A surface made largely of loops poses a mixed chemical problem: a binder must cover small nonpolar patches while accommodating exposed backbone and acidic side chains that are costly to remove from water. The site considered here belongs to the ferredoxin reductase component of 3-ketosteroid-9-alpha-monooxygenase from Mycobacteriaceae.

The target sequence is: MFKSLDSDPFAAVVIEEDDSDQEPATAVVTLDGTTHEVRWPRSATLLDVLLDKGLDAPFSCREGHCGACAVLKKSGDVEMKINDVLEPSDLEEGLILGCQATPVSDSVEVTYDE

The starting binder is a 118-residue nanobody, numbered sequentially along its chain: QVQLVETGGGLVQPGGSLKLSCAASGSISRILNMGWYRQAPGKQRELVATMYSNGGTYSEDSVKGRFTISRDNAKNTVYLQMNSLKPEDTAVYYCNAVILRRIPRQYWGQGTQVTVSS

Folding the sequences together gives this model.
Amino acid sequence: MFKSLDSDPFAAVVIEEDDSDQEPATAVVTLDGTTHEVRWPRSATLLDVLLDKGLDAPFSCREGHCGACAVLKKSGDVEMKINDVLEPSDLEEGLILGCQATPVSDSVEVTYDE
Amino acid sequence: QVQLVETGGGLVQPGGSLKLSCAASGSISRILNMGWYRQAPGKQRELVATMYSNGGTYSEDSVKGRFTISRDNAKNTVYLQMNSLKPEDTAVYYCNAVILRRIPRQYWGQGTQVTVSS
């Protein structure tokens, strides 16, 4: 039916600077049949940490508009700054935008695989 | 499998118009996003305009008011009407679709050249 994104969480673009070495999260990422454990600083997006590790995570716009960075979250909690593409039902299914997601929980598990 | 087929590129004078078309075919369940990117020689690919599954749109500031994205859901086709074309719009234009299979998957067309030159 009709769905407006006008009230959706274009969360404030403030990223907390207190992502000291003390408490980075862990991203458990399944990509192309391989599961990786990657250190995930609280201020970094999932996509950024995966690309920094040399993993070939999918993306295009990196701005929350296109959905190319979408990934399925299996456990954990994240926050997203911009989401112009995922609807509430997608979020209930566990879809998140990797280019916009920062960790809230200490561990987050995602898969790019079916 | 999914294929994206682009048409409508070409050579046009400044101030002219072109309409790009991109049709998705194959096993199409739900399109999360479908839109257009462009890449000029020596430049990074950039998002031009995109349409969300709910019908909302986004357009890059440099094309607002000149380019319009639209969709024909029955044909799984997206269009980019480009008016008031400028030499700066010269690029290869790529169709992009993000389609929800079990996991979202990104698909690209092969690109169509748009050249704006007098």

All structures are computed, and each mutant is judged by its predicted interface, not by a measured affinity. Initially, the binder's CDR1 and CDR2 loops meet the target around His65 and Glu87, while CDR3 reaches from target Gly67 to the terminal Glu114.

The first mutant has tyrosine in place of Leu100 and lysine in place of Gln106, CDR3 residues that respectively graze target Leu95 and rest against Ala68. Predicted affinity is much lower. No reliable pose emerges, so the effects of added bulk and positive charge cannot be traced.

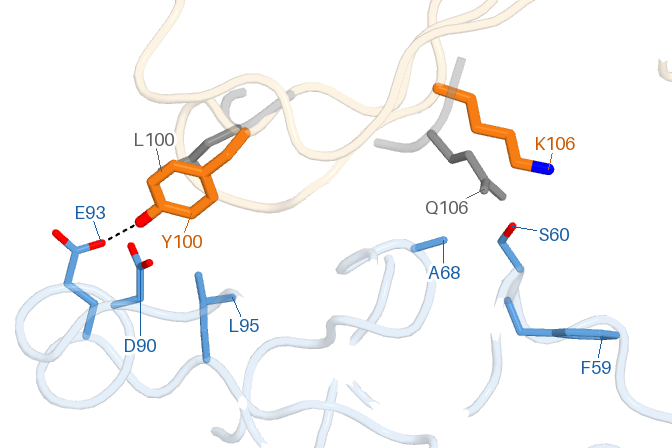
Tyrosine in place of Leu100 and lysine in place of Gln106, with old side chains gray, new ones orange, and target residues including Ala68 and Leu95 blue. The close-ups each come from a single predicted structure, whose polar contacts are dashed; a bond that most other predictions lack is treated as absent in the text.

Lysine in place of Asn33 in CDR1 is paired with histidine in place of Asn54 in CDR2. Asn33 touches target Cys66, whereas Asn54 has no lasting partner. The pair is expected to hurt. The binding geometry is uncertain, although lysine may be too long for the space beside Cys66.

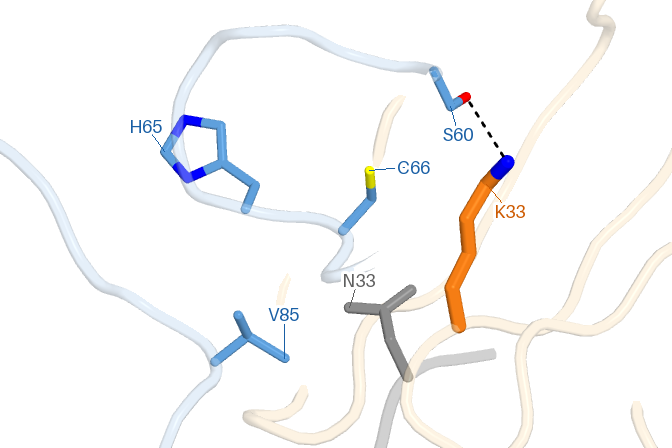
Lysine in place of Asn33, with target His65 and Cys66.

Aspartate in place of the unengaged Asn54 comes with histidine in place of Arg105, the CDR3 salt-bridge partner of target Glu114. This is a poorer predicted binder. It cannot be placed reliably, but a more negative charge plausibly suits this acidic surface less well.

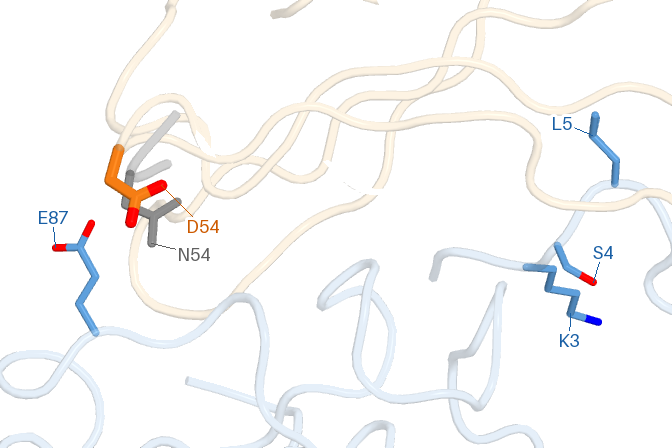
Aspartate in place of Asn54, with target Lys3 and Glu87.

Glutamate in place of Tyr58 alters a CDR2 contact with target His65, while lysine in place of Pro104 alters CDR3 packing against target Ala70 and Leu95. Together they are predicted to destabilize the complex greatly. No dependable pose results; charging two packing positions, or releasing proline's restraint on the loop, could be responsible.

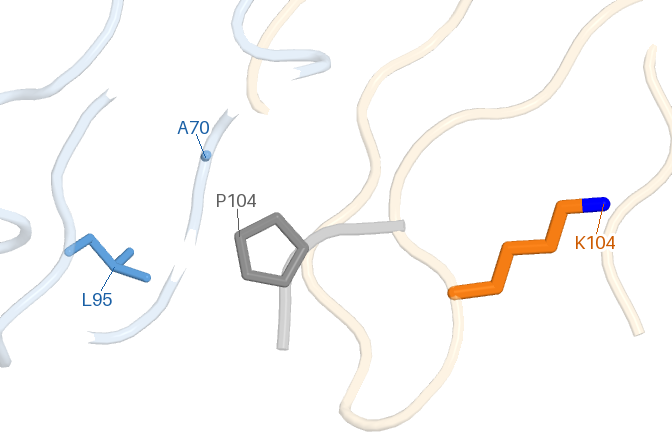
Lysine in place of Pro104, overlaid on the earlier pose with target Ala70 and Leu95.

The next mutant carries glycine in place of Thr50, which brushes target His65 from CDR2, and alanine in place of Val98, which lies against target Gly67 and Ala68 from CDR3. Its predicted affinity is far lower. The arrangement is unresolved, though trimming both side chains may remove support for the loops or interface.

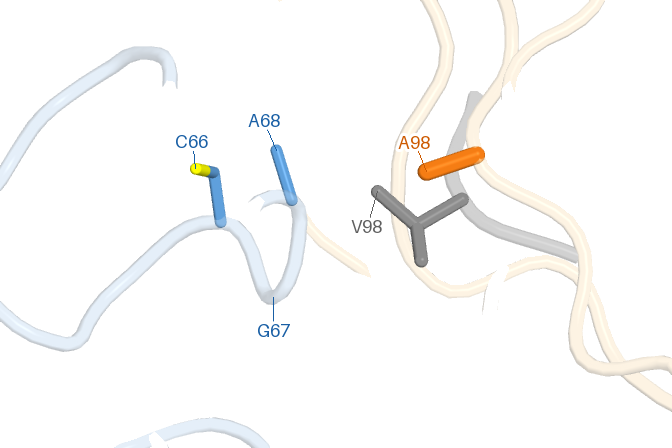
Alanine in place of Val98, with target Gly67 and Ala68.

Lysine in place of Asn54, still without a steady partner, accompanies leucine in place of Ile103, which meets target Leu72, Asp113 and Glu114 from CDR3. The combination is predicted to stabilize the complex and becomes the working design. Leu103 keeps those contacts and adds target Val71 and Tyr112, while Lys54 skims the target from Asp84 to Glu87. Binder Leu100 takes over from Pro104 against target Leu95, and binder Arg105 loses its salt bridge. Better nonpolar fit and complementary charge may both contribute.

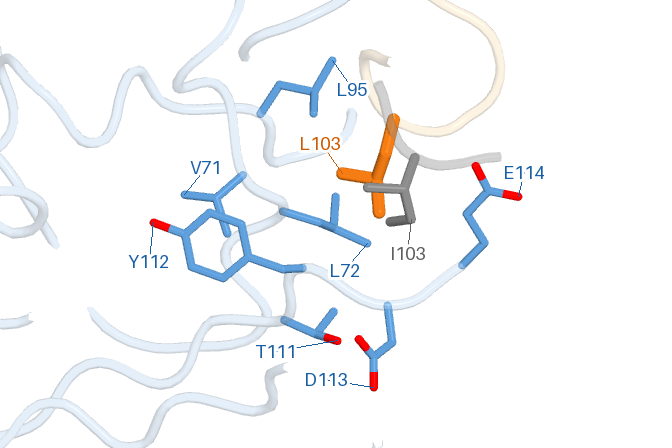
Leucine in place of Ile103, with target Val71, Leu72 and Tyr112.

On this background, isoleucine in place of Leu32 in CDR1 joins asparagine in place of Gln106. Leu32 contacts target Val85, and Gln106 now hydrogen-bonds to the backbone of target Phe59. These mutations are expected to hurt. Ile32 only grazes Val85, Asn106 bonds to the backbone of target Ala68, and binder Leu103 loses target Tyr112. Gains elsewhere, including backbone bonds to target His65 and Gly67, apparently fail to offset the looser packing.

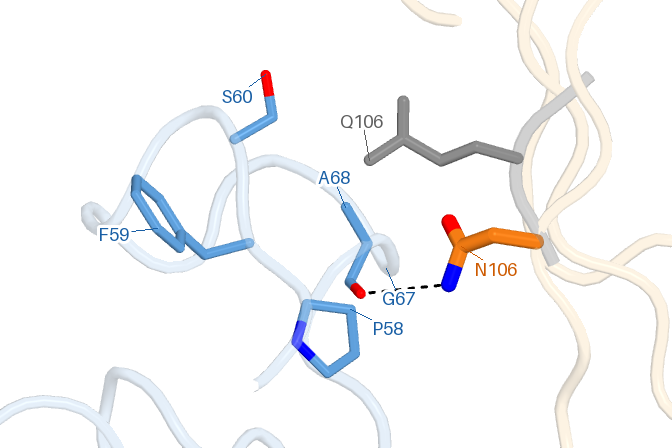
Asparagine in place of Gln106, with target Phe59 and Ala68.

Phenylalanine in place of Arg102 changes a CDR3 residue in marginal contact with target Leu95 and Glu114. Predicted affinity is essentially unchanged, and the mutation is not retained. The ring settles against target Leu72 and Glu114, perhaps trading electrostatic attraction for packing of similar value.

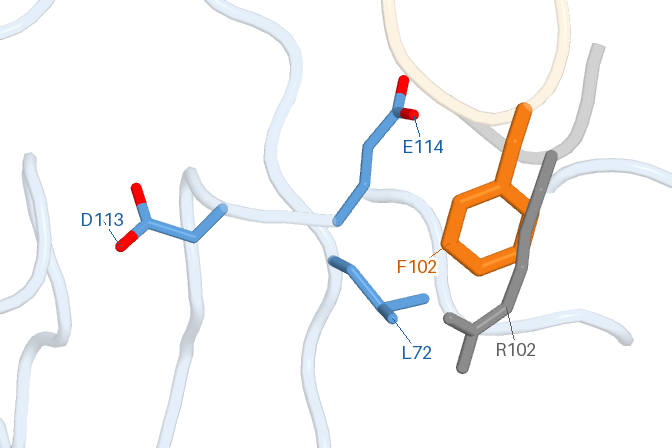
Phenylalanine in place of Arg102, with target Leu72 and Glu114.

Glutamate in place of Gln106 puts a charge on the side chain that bonds to the backbone of target Phe59. The result is a much better predicted binder and the new working design. In a shifted pose, Glu106 lies against target Met1 and Phe2 and hydrogen-bonds to their backbone. Binder framework residue Tyr37 moves its hydrogen bond from target Ser60 to Met1, and binder Val98 exchanges target Ala68 for Phe2. The carboxylate probably suits the backbone NH groups and positive charge at the target's amino terminus.

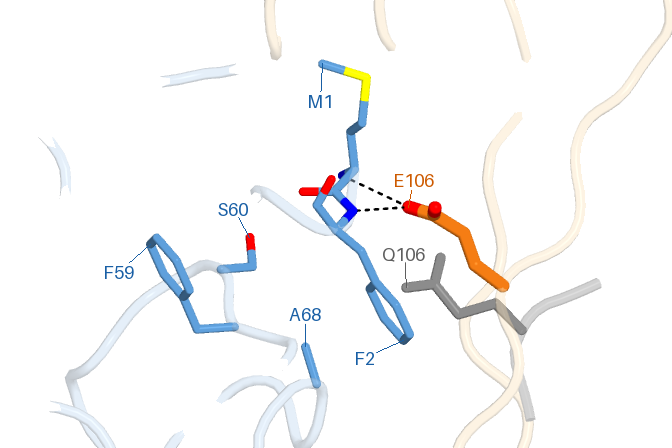
Glutamate in place of Gln106, with target Met1, Phe2 and Phe59.

Glutamate in place of Tyr52 is combined with proline in place of Leu103. The CDR2 tyrosine covers target His65 and Cys66, and the leucine meets target Val71, Tyr112 and Glu114. A large destabilization is predicted. The binder repositions, with Glu52 barely reaching target Asp84 and Val85, and Pro103 contacting only target Asp113 and Glu114. Lost packing at both sites is a likely cause, possibly compounded by repulsion from Asp84.

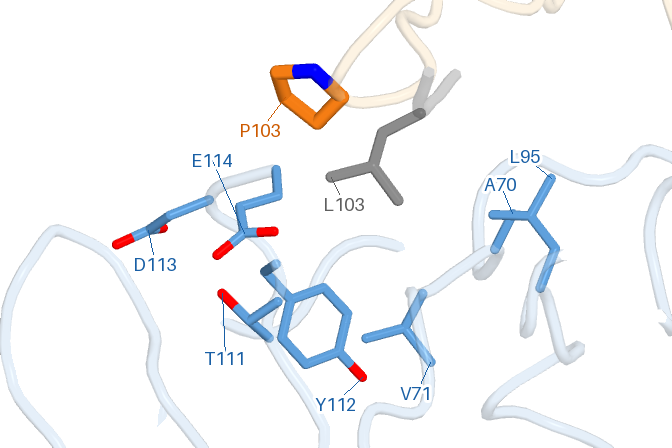
Proline in place of Leu103, with target Val71, Tyr112 and Glu114.

Another mutant has alanine in place of Leu32, which rests on target Gly67 and Val85, and tryptophan in place of Tyr52, over target His65 and Cys66. It is expected to hurt considerably. Ala32 makes only glancing contacts, Trp52 exchanges Cys66 for target Asp84, and binder Tyr37 releases target Met1. The larger ring seemingly cannot compensate for the smaller aliphatic residue, and may itself fit poorly.

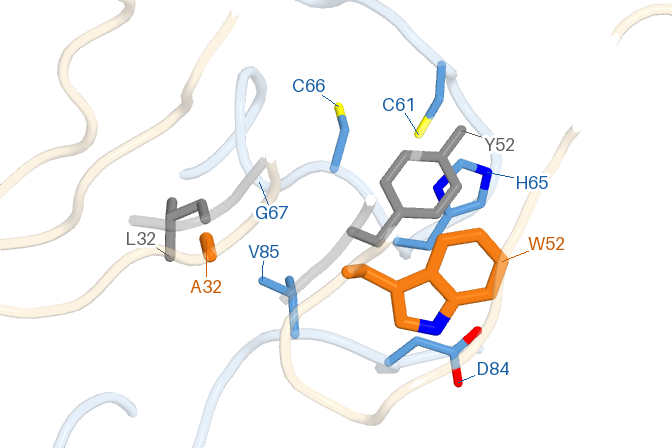
Alanine in place of Leu32 and tryptophan in place of Tyr52, with target His65, Cys66 and Val85.

Leucine in place of Tyr52 changes the contact with target His65 and Cys66 through a single mutation. Predicted affinity is sharply lower. Leu52 meets target His65 and Asp84 as the pose moves, and the backbone bonds from binder Asn33 to target Cys66 and binder Tyr37 to target Met1 disappear. Every replacement tried for Tyr52 loses its Cys66 contact, suggesting that tyrosine's particular shape seats the binder.

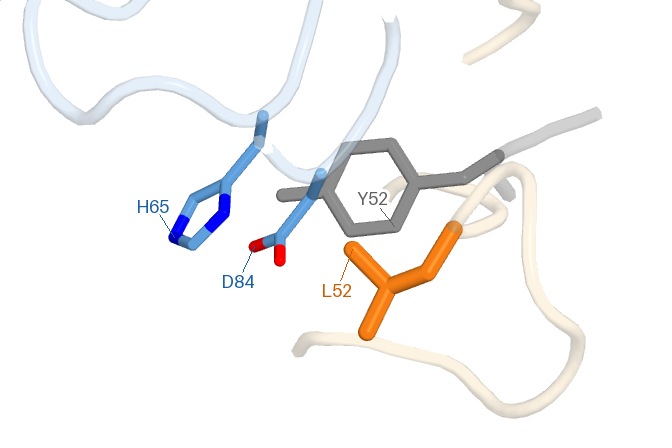
Leucine in place of Tyr52, with the earlier binder overlaid on the new pose beside target His65 and Asp84.

Threonine in place of Asn33, which bonds to the backbone of target Cys66, comes with aspartate in place of Tyr58, by now without a stable contact. The pair is expected to help, and both enter the working design. Thr33 packs against Cys66 without that hydrogen bond, and Asp58 remains unengaged. These contacts do not explain the gain.

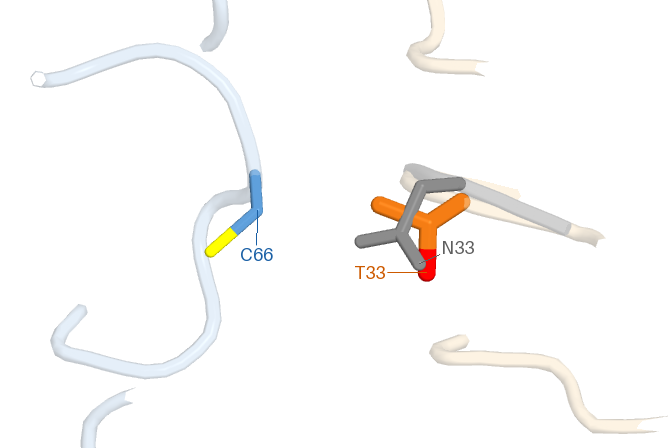
Threonine in place of Asn33, with target Cys66.

Tyrosine in place of Arg30 alters the CDR1 residue salt-bridged to target Glu87 and Asp90, while glutamate in place of Leu103 alters the contact with target Val71, Tyr112 and Glu114. This mutant is a far poorer predicted binder. It has no trustworthy pose, but removing a cation and adding an anion beside acidic residues are both plausible penalties.

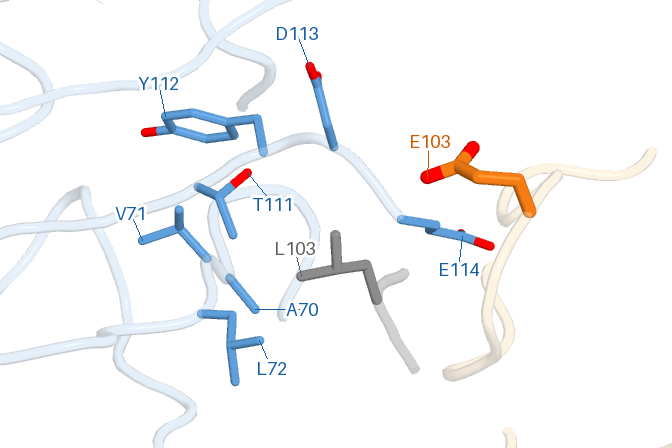
Glutamate in place of Leu103, overlaid on the earlier pose with target Val71, Tyr112 and Glu114.

Leucine in place of Lys54, now against target Asp84, is paired with valine in place of Glu106, which holds target Met1 and Phe2. The mutations are predicted to destabilize the complex severely. Leu54 still meets Asp84, but Val106 merely brushes target Ala68, and binder Tyr37 and Val98 also lose the amino terminus. Valine's lack of a hydrogen-bonding side chain probably matters, although losing lysine's charge may contribute.

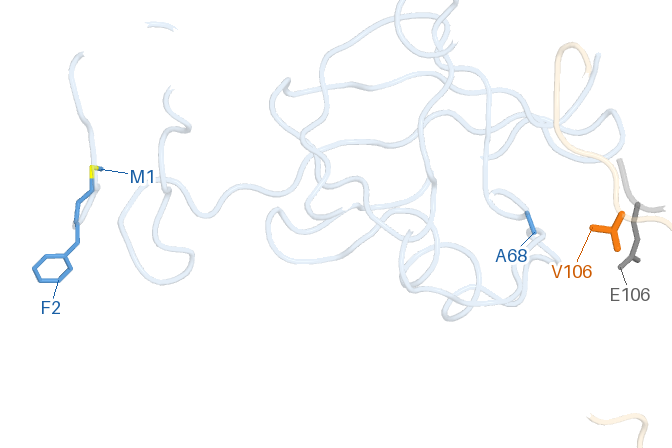
Valine in place of Glu106, with target Met1, Phe2 and Ala68.

Histidine in place of Lys54, beside target Asp84, accompanies tyrosine in place of Val98, beside target Phe2. Here predicted affinity is lower. His54 keeps Asp84, whereas Tyr98 lies against target Ser60 and Ala68, and binder Tyr37 and Glu106 lose their packing with target Met1. The bulky ring may displace the amino terminus.

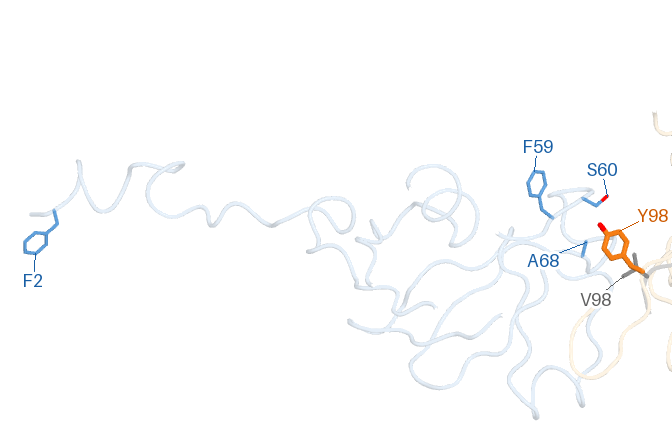
Tyrosine in place of Val98, with target Phe2, Ser60 and Ala68.

The best design overall therefore carries threonine in place of Asn33, lysine in place of Asn54, aspartate in place of Tyr58, leucine in place of Ile103 and glutamate in place of Gln106. Its interface is confidently modelled, and its predicted affinity is far higher than at the start.

Its sequence is: QVQLVETGGGLVQPGGSLKLSCAASGSISRILTMGWYRQAPGKQRELVATMYSKGGTDSEDSVKGRFTISRDNAKNTVYLQMNSLKPEDTAVYYCNAVILRRLPREYWGQGTQVTVSS

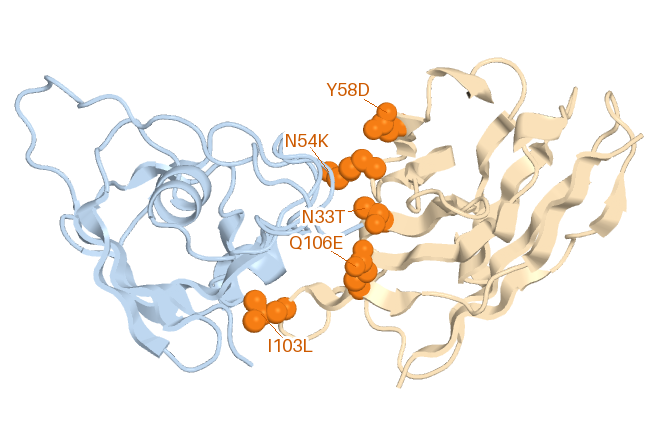
The final complex, with the target pale blue, the binder pale orange and the mutated side chains as orange spheres.

The predictions most clearly favor glutamate at binder position 106, facing target Met1 and Phe2, and tyrosine at 52, covering target His65 and Cys66; single mutations support both. Binder Tyr37, Trp108 and a compact Val98 complete the amino-terminal contact, which could differ if this target sequence is part of a longer chain.

Less directly, paired mutations favor cations at binder positions 30 and 54, facing target Asp84, Glu87 and Asp90. They also favor leucines at 32 and 103 for the target's nonpolar patches, a small threonine at 33, proline at 104, and arginine at 105 opposite target Glu114. The models argue against placing carboxylates beside the target's acidic residues, shrinking the binder's packing side chains, or adding bulk that crowds the target's amino terminus.